The target is a hotdog fold domain-containing protein from Megasphaera.

Target sequence: MTTACMAALSVRFLAKSWGTYVFKKTGMPAYTADLHIRFREAVPIGEEIRVVGRLKSQRNRLYLMEGIVYKATGAVAATAEAKLMAEK

Starting binder sequence: ESSSEEILEEIIAIIIVTLMGIVIEFGEDEEVKVKPTSEDGVIKVEISFGGENYSIVVPVPKSNNPSAAEVEEELEKFLKKFKKKKKKK

Here is the predicted structure of the unmutated complex.
């Protein structure tokens, strides 16, 4: 299994979930215009982490989504940002 | 060793990215607490969300190279069970 295959799976699941969120909120299908994931630090086995997902901002049909992973220390281990466009 | 750690890191990365979507879809102001562990032949990711506990259990083949299909299958099982439970509440 290559990292590229795993990354593609991650993108697919996240885009589906965030697209579903926008659809539930607006009643309209949405397209992911941009999705960016950064893995800054490895998550150690046995360490409890916190995973956050939120709507960062909304303007017209644009929904800016944000995901963050915090280590127990408070350091950021990973981030994700996406631009979703709701259809008219 | 490092190969096992890389596989675990990859599986954990997929799961945590998936959980980013779950949090906002079902609980915008909540965060998910996640604790990954490794046991003989199994990677277990314990998840605490909304006062409930869940787990995702991914088999790791003898080759220590699980397929994307195996990871995807376990994630789909979890999501189906999780969404049913959240609908009920």
């Amino acid at each position: 299994m290559t990292t590229a295959c795993m990354a593609a799976l991650s993108v697919r699941f996240l885009a589906k979930s965030w697209g579903t969120y926008v659809f539930k909120k607006t009643g309209m299908p949405a397209y992911t215009a941009d999705l960016h994931i950064r893995f800054r630090e490895a998550v150690p086995i046995g360490e409890e982490i916190r995973v956050v997902g939120r709507l960062k901002s909304q303007r017209n049909r644009l929904y800016l989504m944000e995901g963050i992973v915090y280590k127990a220390t408070g350091a950021v281990a990973a981030t994700a940002e996406a631009k979703l466009m709701a259809e008219k | 060793e490092s190969s096992s750690e890389e596989i675990l890191e990859e599986i954990i990365a997929i799961i945590i990215v998936t959980l980013m979507g779950i949090v906002i879809e079902f609980g915008e102001d909540e965060e998910v607490k996640v604790k990954p562990t490794s046991e003989d032949g199994v990677i277990k990711v314990e998840i605490s969300f909304g006062g409930e506990n869940y787990s995702i259990v991914v088999p790791v083949p003898k080759s220590n190279n699980p397929s994307a299909a195996e990871v995807e299958e376990e994630l789909e099982k979890f999501l189906k069970k999780f969404k049913k439970k959240k609908k009920k509440k």

All structures and effects on binding described here were computed, and none was measured.

## Mutant 1: V23S/V32S

The binder bearing V23S/V32S was predicted to engage the target far less tightly than the starting design, the first running best. Binder V23, in the first helix, had grazed target V51 and G53, while V32, in the first strand, had shared a backbone hydrogen bond with target V51. The mutant could not be placed reliably, perhaps because serine supplies less nonpolar surface and favors strands less than valine.

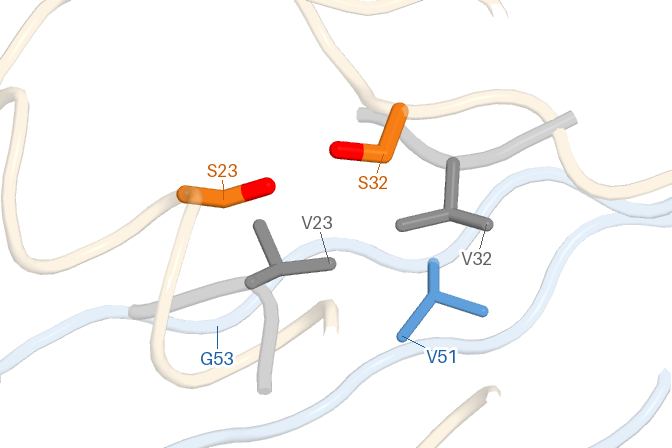
V23S and V32S near target V51 and G53, with old side chains gray, new ones orange and target residues blue. Each close-up shows one of several predicted models, with close polar atoms joined by dashes; the text counts only contacts that most of the models share.

## Mutant 2: E28L/E76D

E28L/E76D yielded a binder predicted to equal the running best. Loop residue E28 had only brushed target Y21 and G53, and leucine found no steady partner. In the second helix, the shorter D76 still lay against target F13.

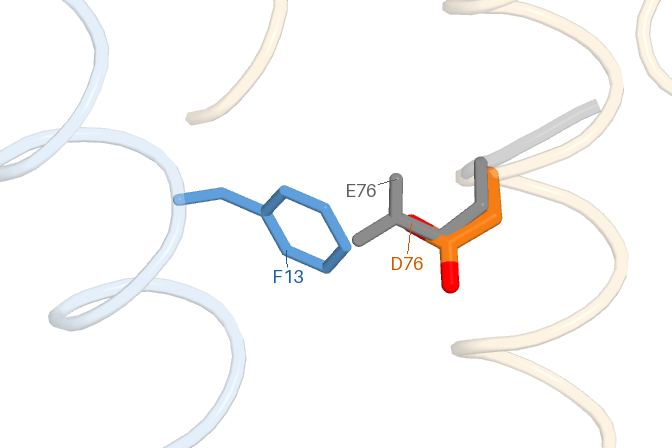
E76D beside target F13.

## Mutant 3: A13L/E28A

The predicted affinity of A13L/E28A came out behind the running best. In the first helix, L13 met target F39 as alanine had, and A28 remained marginal. The contacts did not explain the loss, although leucine may have crowded a site suited to a methyl group.

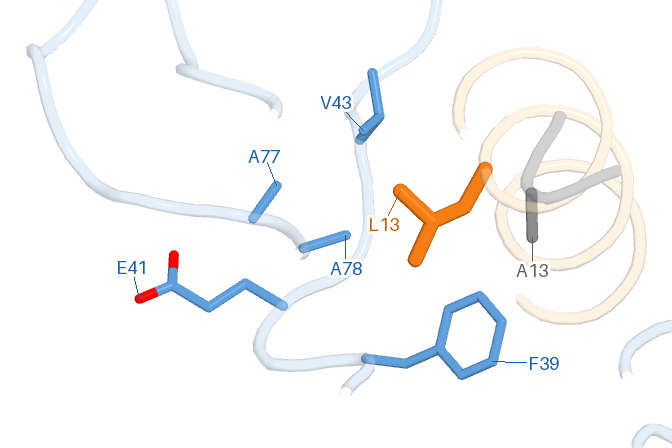
A13L among target F39, V43 and A77.

## Mutant 4: E25N/E72T

The binder bearing E25N/E72T was expected to hold the target about as tightly as the running best. N25, in the first helix, lost the contact with target T20 and the salt bridge to K24. T72, in the second, kept target F13 but gave up L9 and the salt bridge to R12. These ion pairs appeared dispensable, as solvent-exposed ones often are.

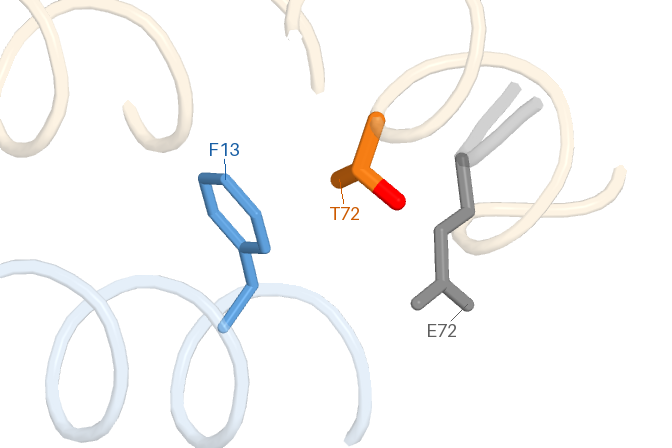
E72T beside target F13, with the old binder laid onto the new pose.

## Mutant 5: I24P/V34P

I24P/V34P yielded a much looser predicted binder, with no dependable pose. Binder I24 had nestled among target Y21, G53, R54, L55 and M65. V34 had touched target I49 and V51 and paired with the backbone of I49. Proline lacks an amide hydrogen and could have disrupted the helix, the strand pairing or both.

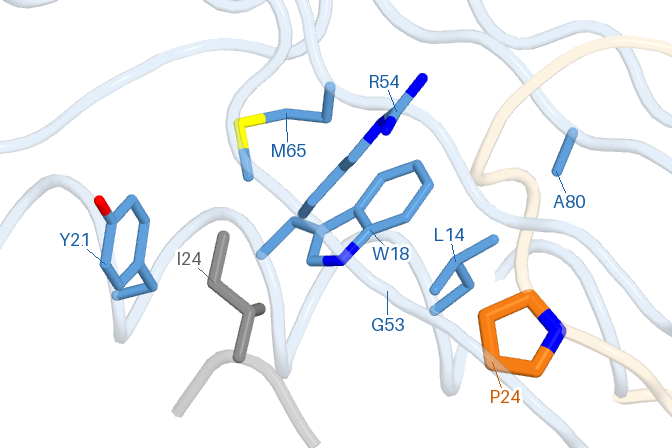
I24P near target W18, Y21 and M65, with the mutant laid onto the earlier pose.

## Mutant 6: K35S/L79W

In predicted affinity, K35S/L79W came out even with the running best. Strand residue K35 had rested against target G46 and E48, whereas serine only skimmed E47 and E48. In the second helix, W79 took over leucine's contact with target F13, with no evident benefit from the larger ring.

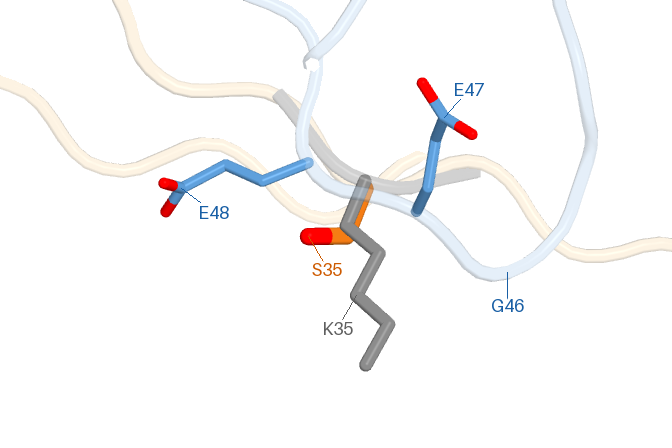
K35S near target G46, E47 and E48.

## Mutant 7: A13V/E31D

The binder bearing A13V/E31D was predicted to engage the target less tightly than the running best. V13 still met target F39. The shortened loop residue D31 kept the salt bridge to target R50 but no longer lay against R50 and V52. That lost surface may have mattered, as may valine's bulk and poorer fit to a helix.

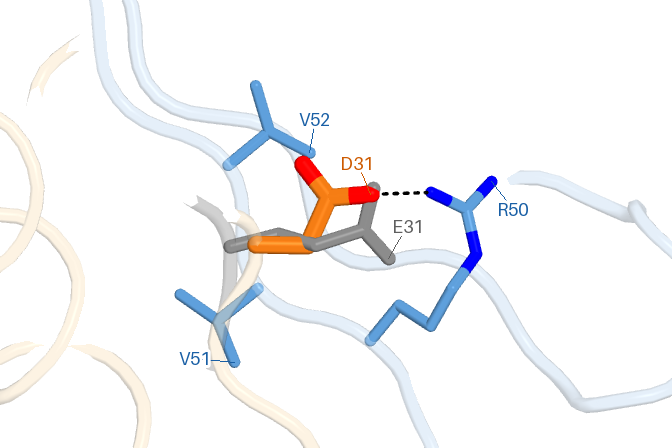
E31D beside target R50, V51 and V52.

## Mutant 8: E10Y/G21P

E10Y/G21P gave a far looser binder in the prediction, and the pose shifted. In the first helix, E10 had hydrogen-bonded to target T3; tyrosine instead reached M6 and A7 and bonded to S10. G21 had sat lightly by target L14, S17 and W18, and proline pressed against W18. A kinked or displaced helix would account for the loss.

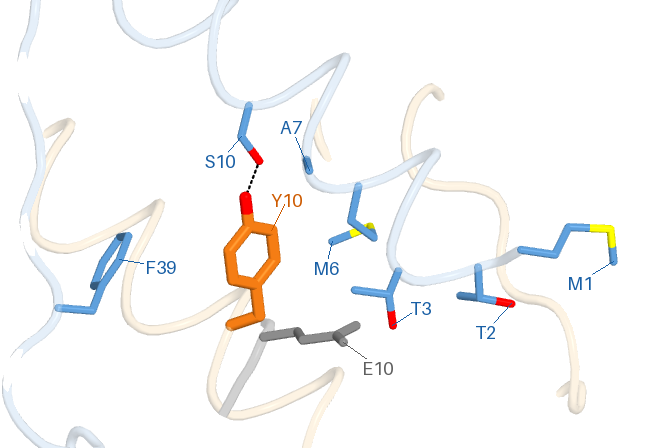
E10Y near target T3, M6, A7 and S10.

## Mutant 9: V17T/E72T

The computed affinity of V17T/E72T came out ahead, making it the running best. Binder V17, in the first helix, had touched target S10, L14, I37 and F39; threonine touched S10, V11 and I37. T72 now lay against target S10, and binder D29 gained a backbone hydrogen bond to target G53. Threonine keeps valine's shape while adding a hydroxyl, which may suit a partly polar site. E72T had been neutral alongside E25N, which pointed toward V17T without isolating it.

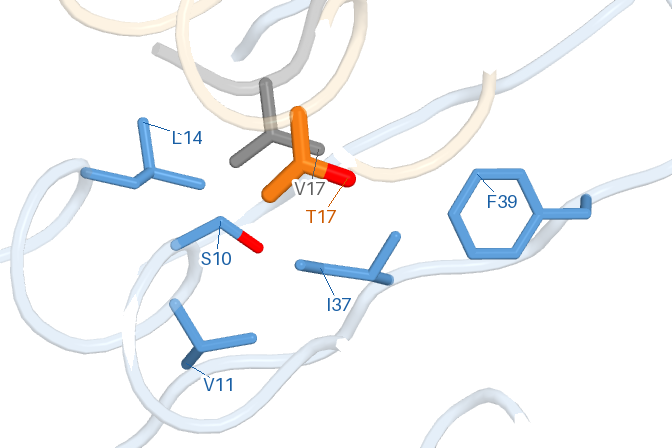
V17T among target S10, V11, L14, I37 and F39.

## Mutant 10: M20L/P36M

The binder bearing M20L/P36M was expected to bind about as tightly as the running best. In the first helix, L20 kept methionine's contacts with target V51, G67 and V69, lost I68, T79 and A80, and made a backbone hydrogen bond to W18. Strand residue M36 preserved proline's backbone bond to target G46, an interaction that needs no particular side chain.

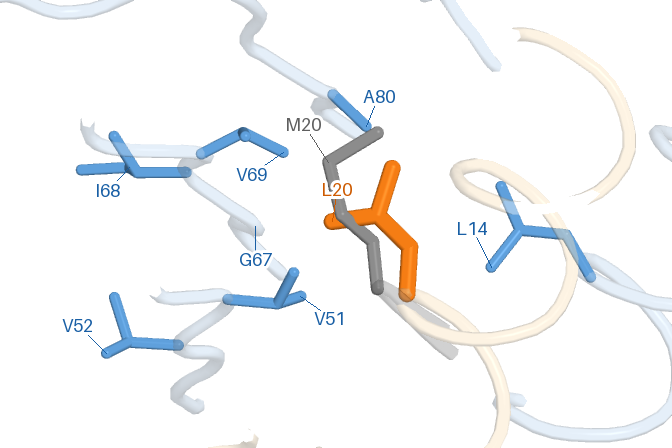
M20L beside target V51, G67 and V69.

## Mutant 11: I22F/G27L

I22F/G27L yielded a looser predicted binder. I22, in the first helix, had leaned on target F13, and loop residue G27 had grazed G53; neither replacement held a steady contact. Binder D29 also lost its bond to target G53, possibly because the loop needed glycine's flexibility.

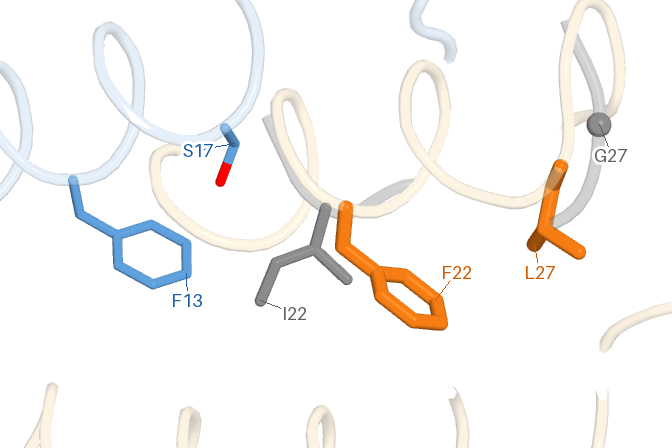
I22F and G27L, with target F13 and S17.

## Mutant 12: V32P/E76K

The modelled affinity of V32P/E76K fell behind the running best. P32 retained a backbone bond to target V51, though proline may have strained the strand. E76 had touched target F13 and, in the running best, formed a salt bridge with K16. Lysine lost both, plausibly through charge repulsion.

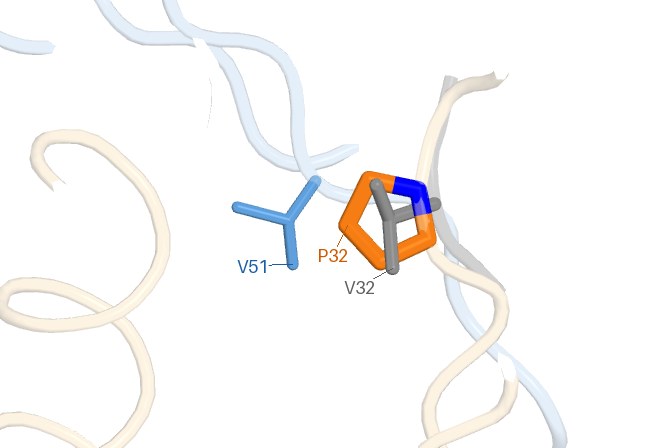
V32P beside target V51.

## Mutant 13: I12F/K35S

The binder bearing I12F/K35S was predicted to engage the target less tightly than the running best. In the first helix, F12 touched target V43 and I45 as isoleucine had, but binder S38 and I43 lost contact with target I45. S35 again only skimmed target E48. Since K35S had been tolerated in an earlier pairing, the bulky ring was the likelier cause.

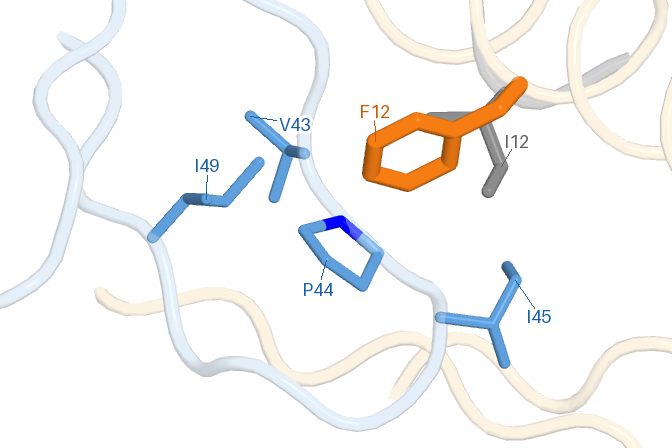
I12F among target V43, P44, I45 and I49.

## Mutant 14: T37L/E76M

T37L/E76M gave a binder computed to match the running best. Strand position 37 stayed at the fringe of target I45 and G46. M76 kept the contact with target F13 without the salt bridge to K16, suggesting that a negative charge was optional here.

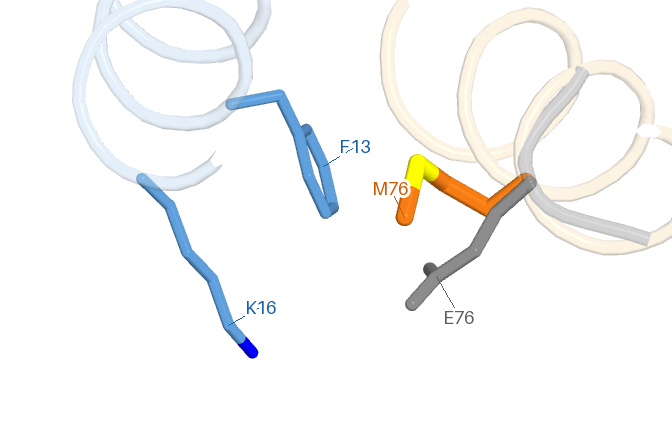
E76M beside target F13 and K16.

## Mutant 15: I12P/V23F

The predicted affinity of I12P/V23F came out far behind. P12 lost isoleucine's hold on target V43 and I45, and F23 kept V51 but lost V52. Binder E9 and I11 made new backbone bonds to target I45 and V43, suggesting that proline had unwound that part of the helix.

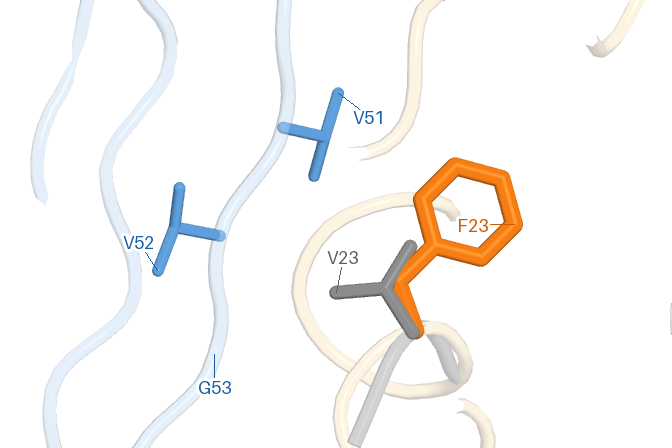
V23F beside target V51, V52 and G53.

## Mutant 16: M20L/S38K

The binder bearing M20L/S38K was predicted to engage the target more tightly and became the running best. L20 repeated its contacts with target V51, G67, V69 and W18, while strand residue K38 touched target I45 less than serine had. Binder E9, I14 and I16 gained target A42, A7 and I49, respectively, although D29 released G53 and R54. M20L had been neutral with P36M, so the gain may have come from S38K or the combination; lysine's own contacts did not explain it.

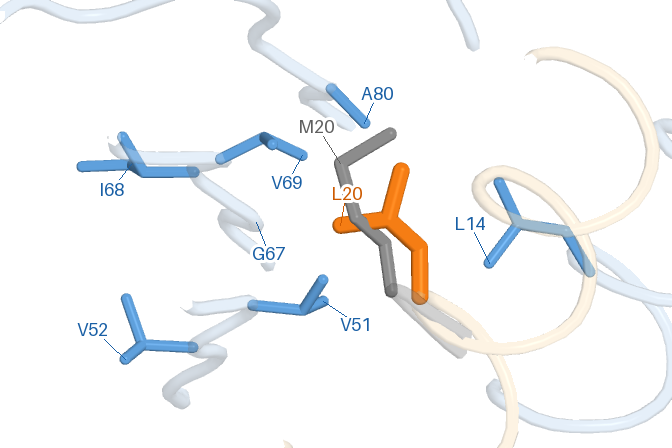
M20L among target L14, V51, G67 and V69.

## Mutant 17: I12K/G21Y

I12K/G21Y yielded a much looser predicted binder in a shifted pose. K12 touched target I45 and hydrogen-bonded to the backbone of V43, bringing charge to a nonpolar patch. G21 had made backbone hydrogen bonds to target S17 and W18, whereas tyrosine lay against L14. Its ring probably prevented the helix from approaching as closely.

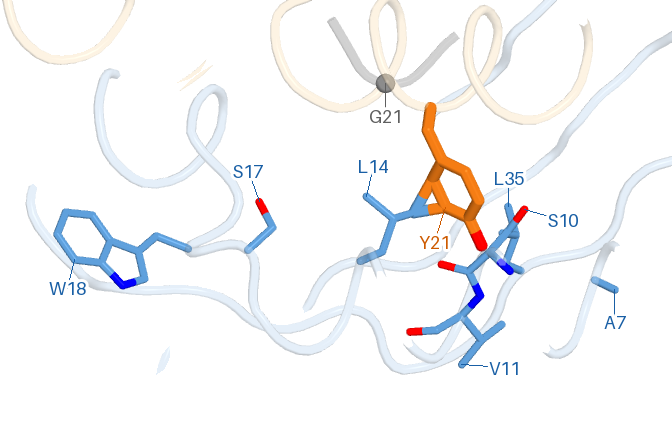
G21Y near target L14, S17 and W18.

## The final binder

The best design overall carried V17T/M20L/S38K/E72T and was predicted, with a confidently modelled interface, to bind more tightly than the start.

Final sequence: ESSSEEILEEIIAIIITTLLGIVIEFGEDEEVKVKPTKEDGVIKVEISFGGENYSIVVPVPKSNNPSAAEVTEELEKFLKKFKKKKKKK

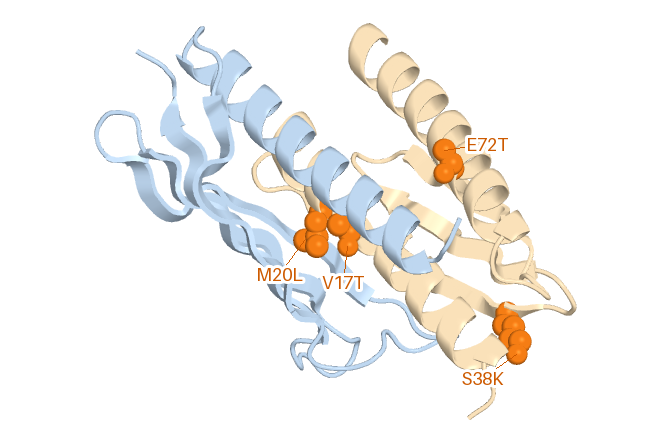
The final complex, with the target pale blue, the binder pale orange and the mutated side chains as orange spheres.

The predictions favored a largely nonpolar helix laid along the target, beside a strand whose residues 32, 34 and 36 paired with the backbone of target V51, I49 and G46. Because mutations came in pairs, individual preferences remain inferences.

In the helix, the favored residues were aliphatic: I12 against target V43 and I45, I16 against F39 and I49, L20 against V51, G67 and V69, I22 against F13, V23 against V51 and V52, and I24 against W18, Y21 and M65. Small residues suited the close approaches, with alanine at 13, threonine at 17 and glycine at 21. Binder E31 offered target R50 both charge and surface, whereas the salt bridges from binder positions 25, 72 and 76 appeared expendable.

The predictions argued against proline at 12, 21, 24, 32 or 34, larger residues at 13, 21 or 27, aromatic rings at 12, 22 or 23, serine at 23 or 32, and lysine at 12 or 76.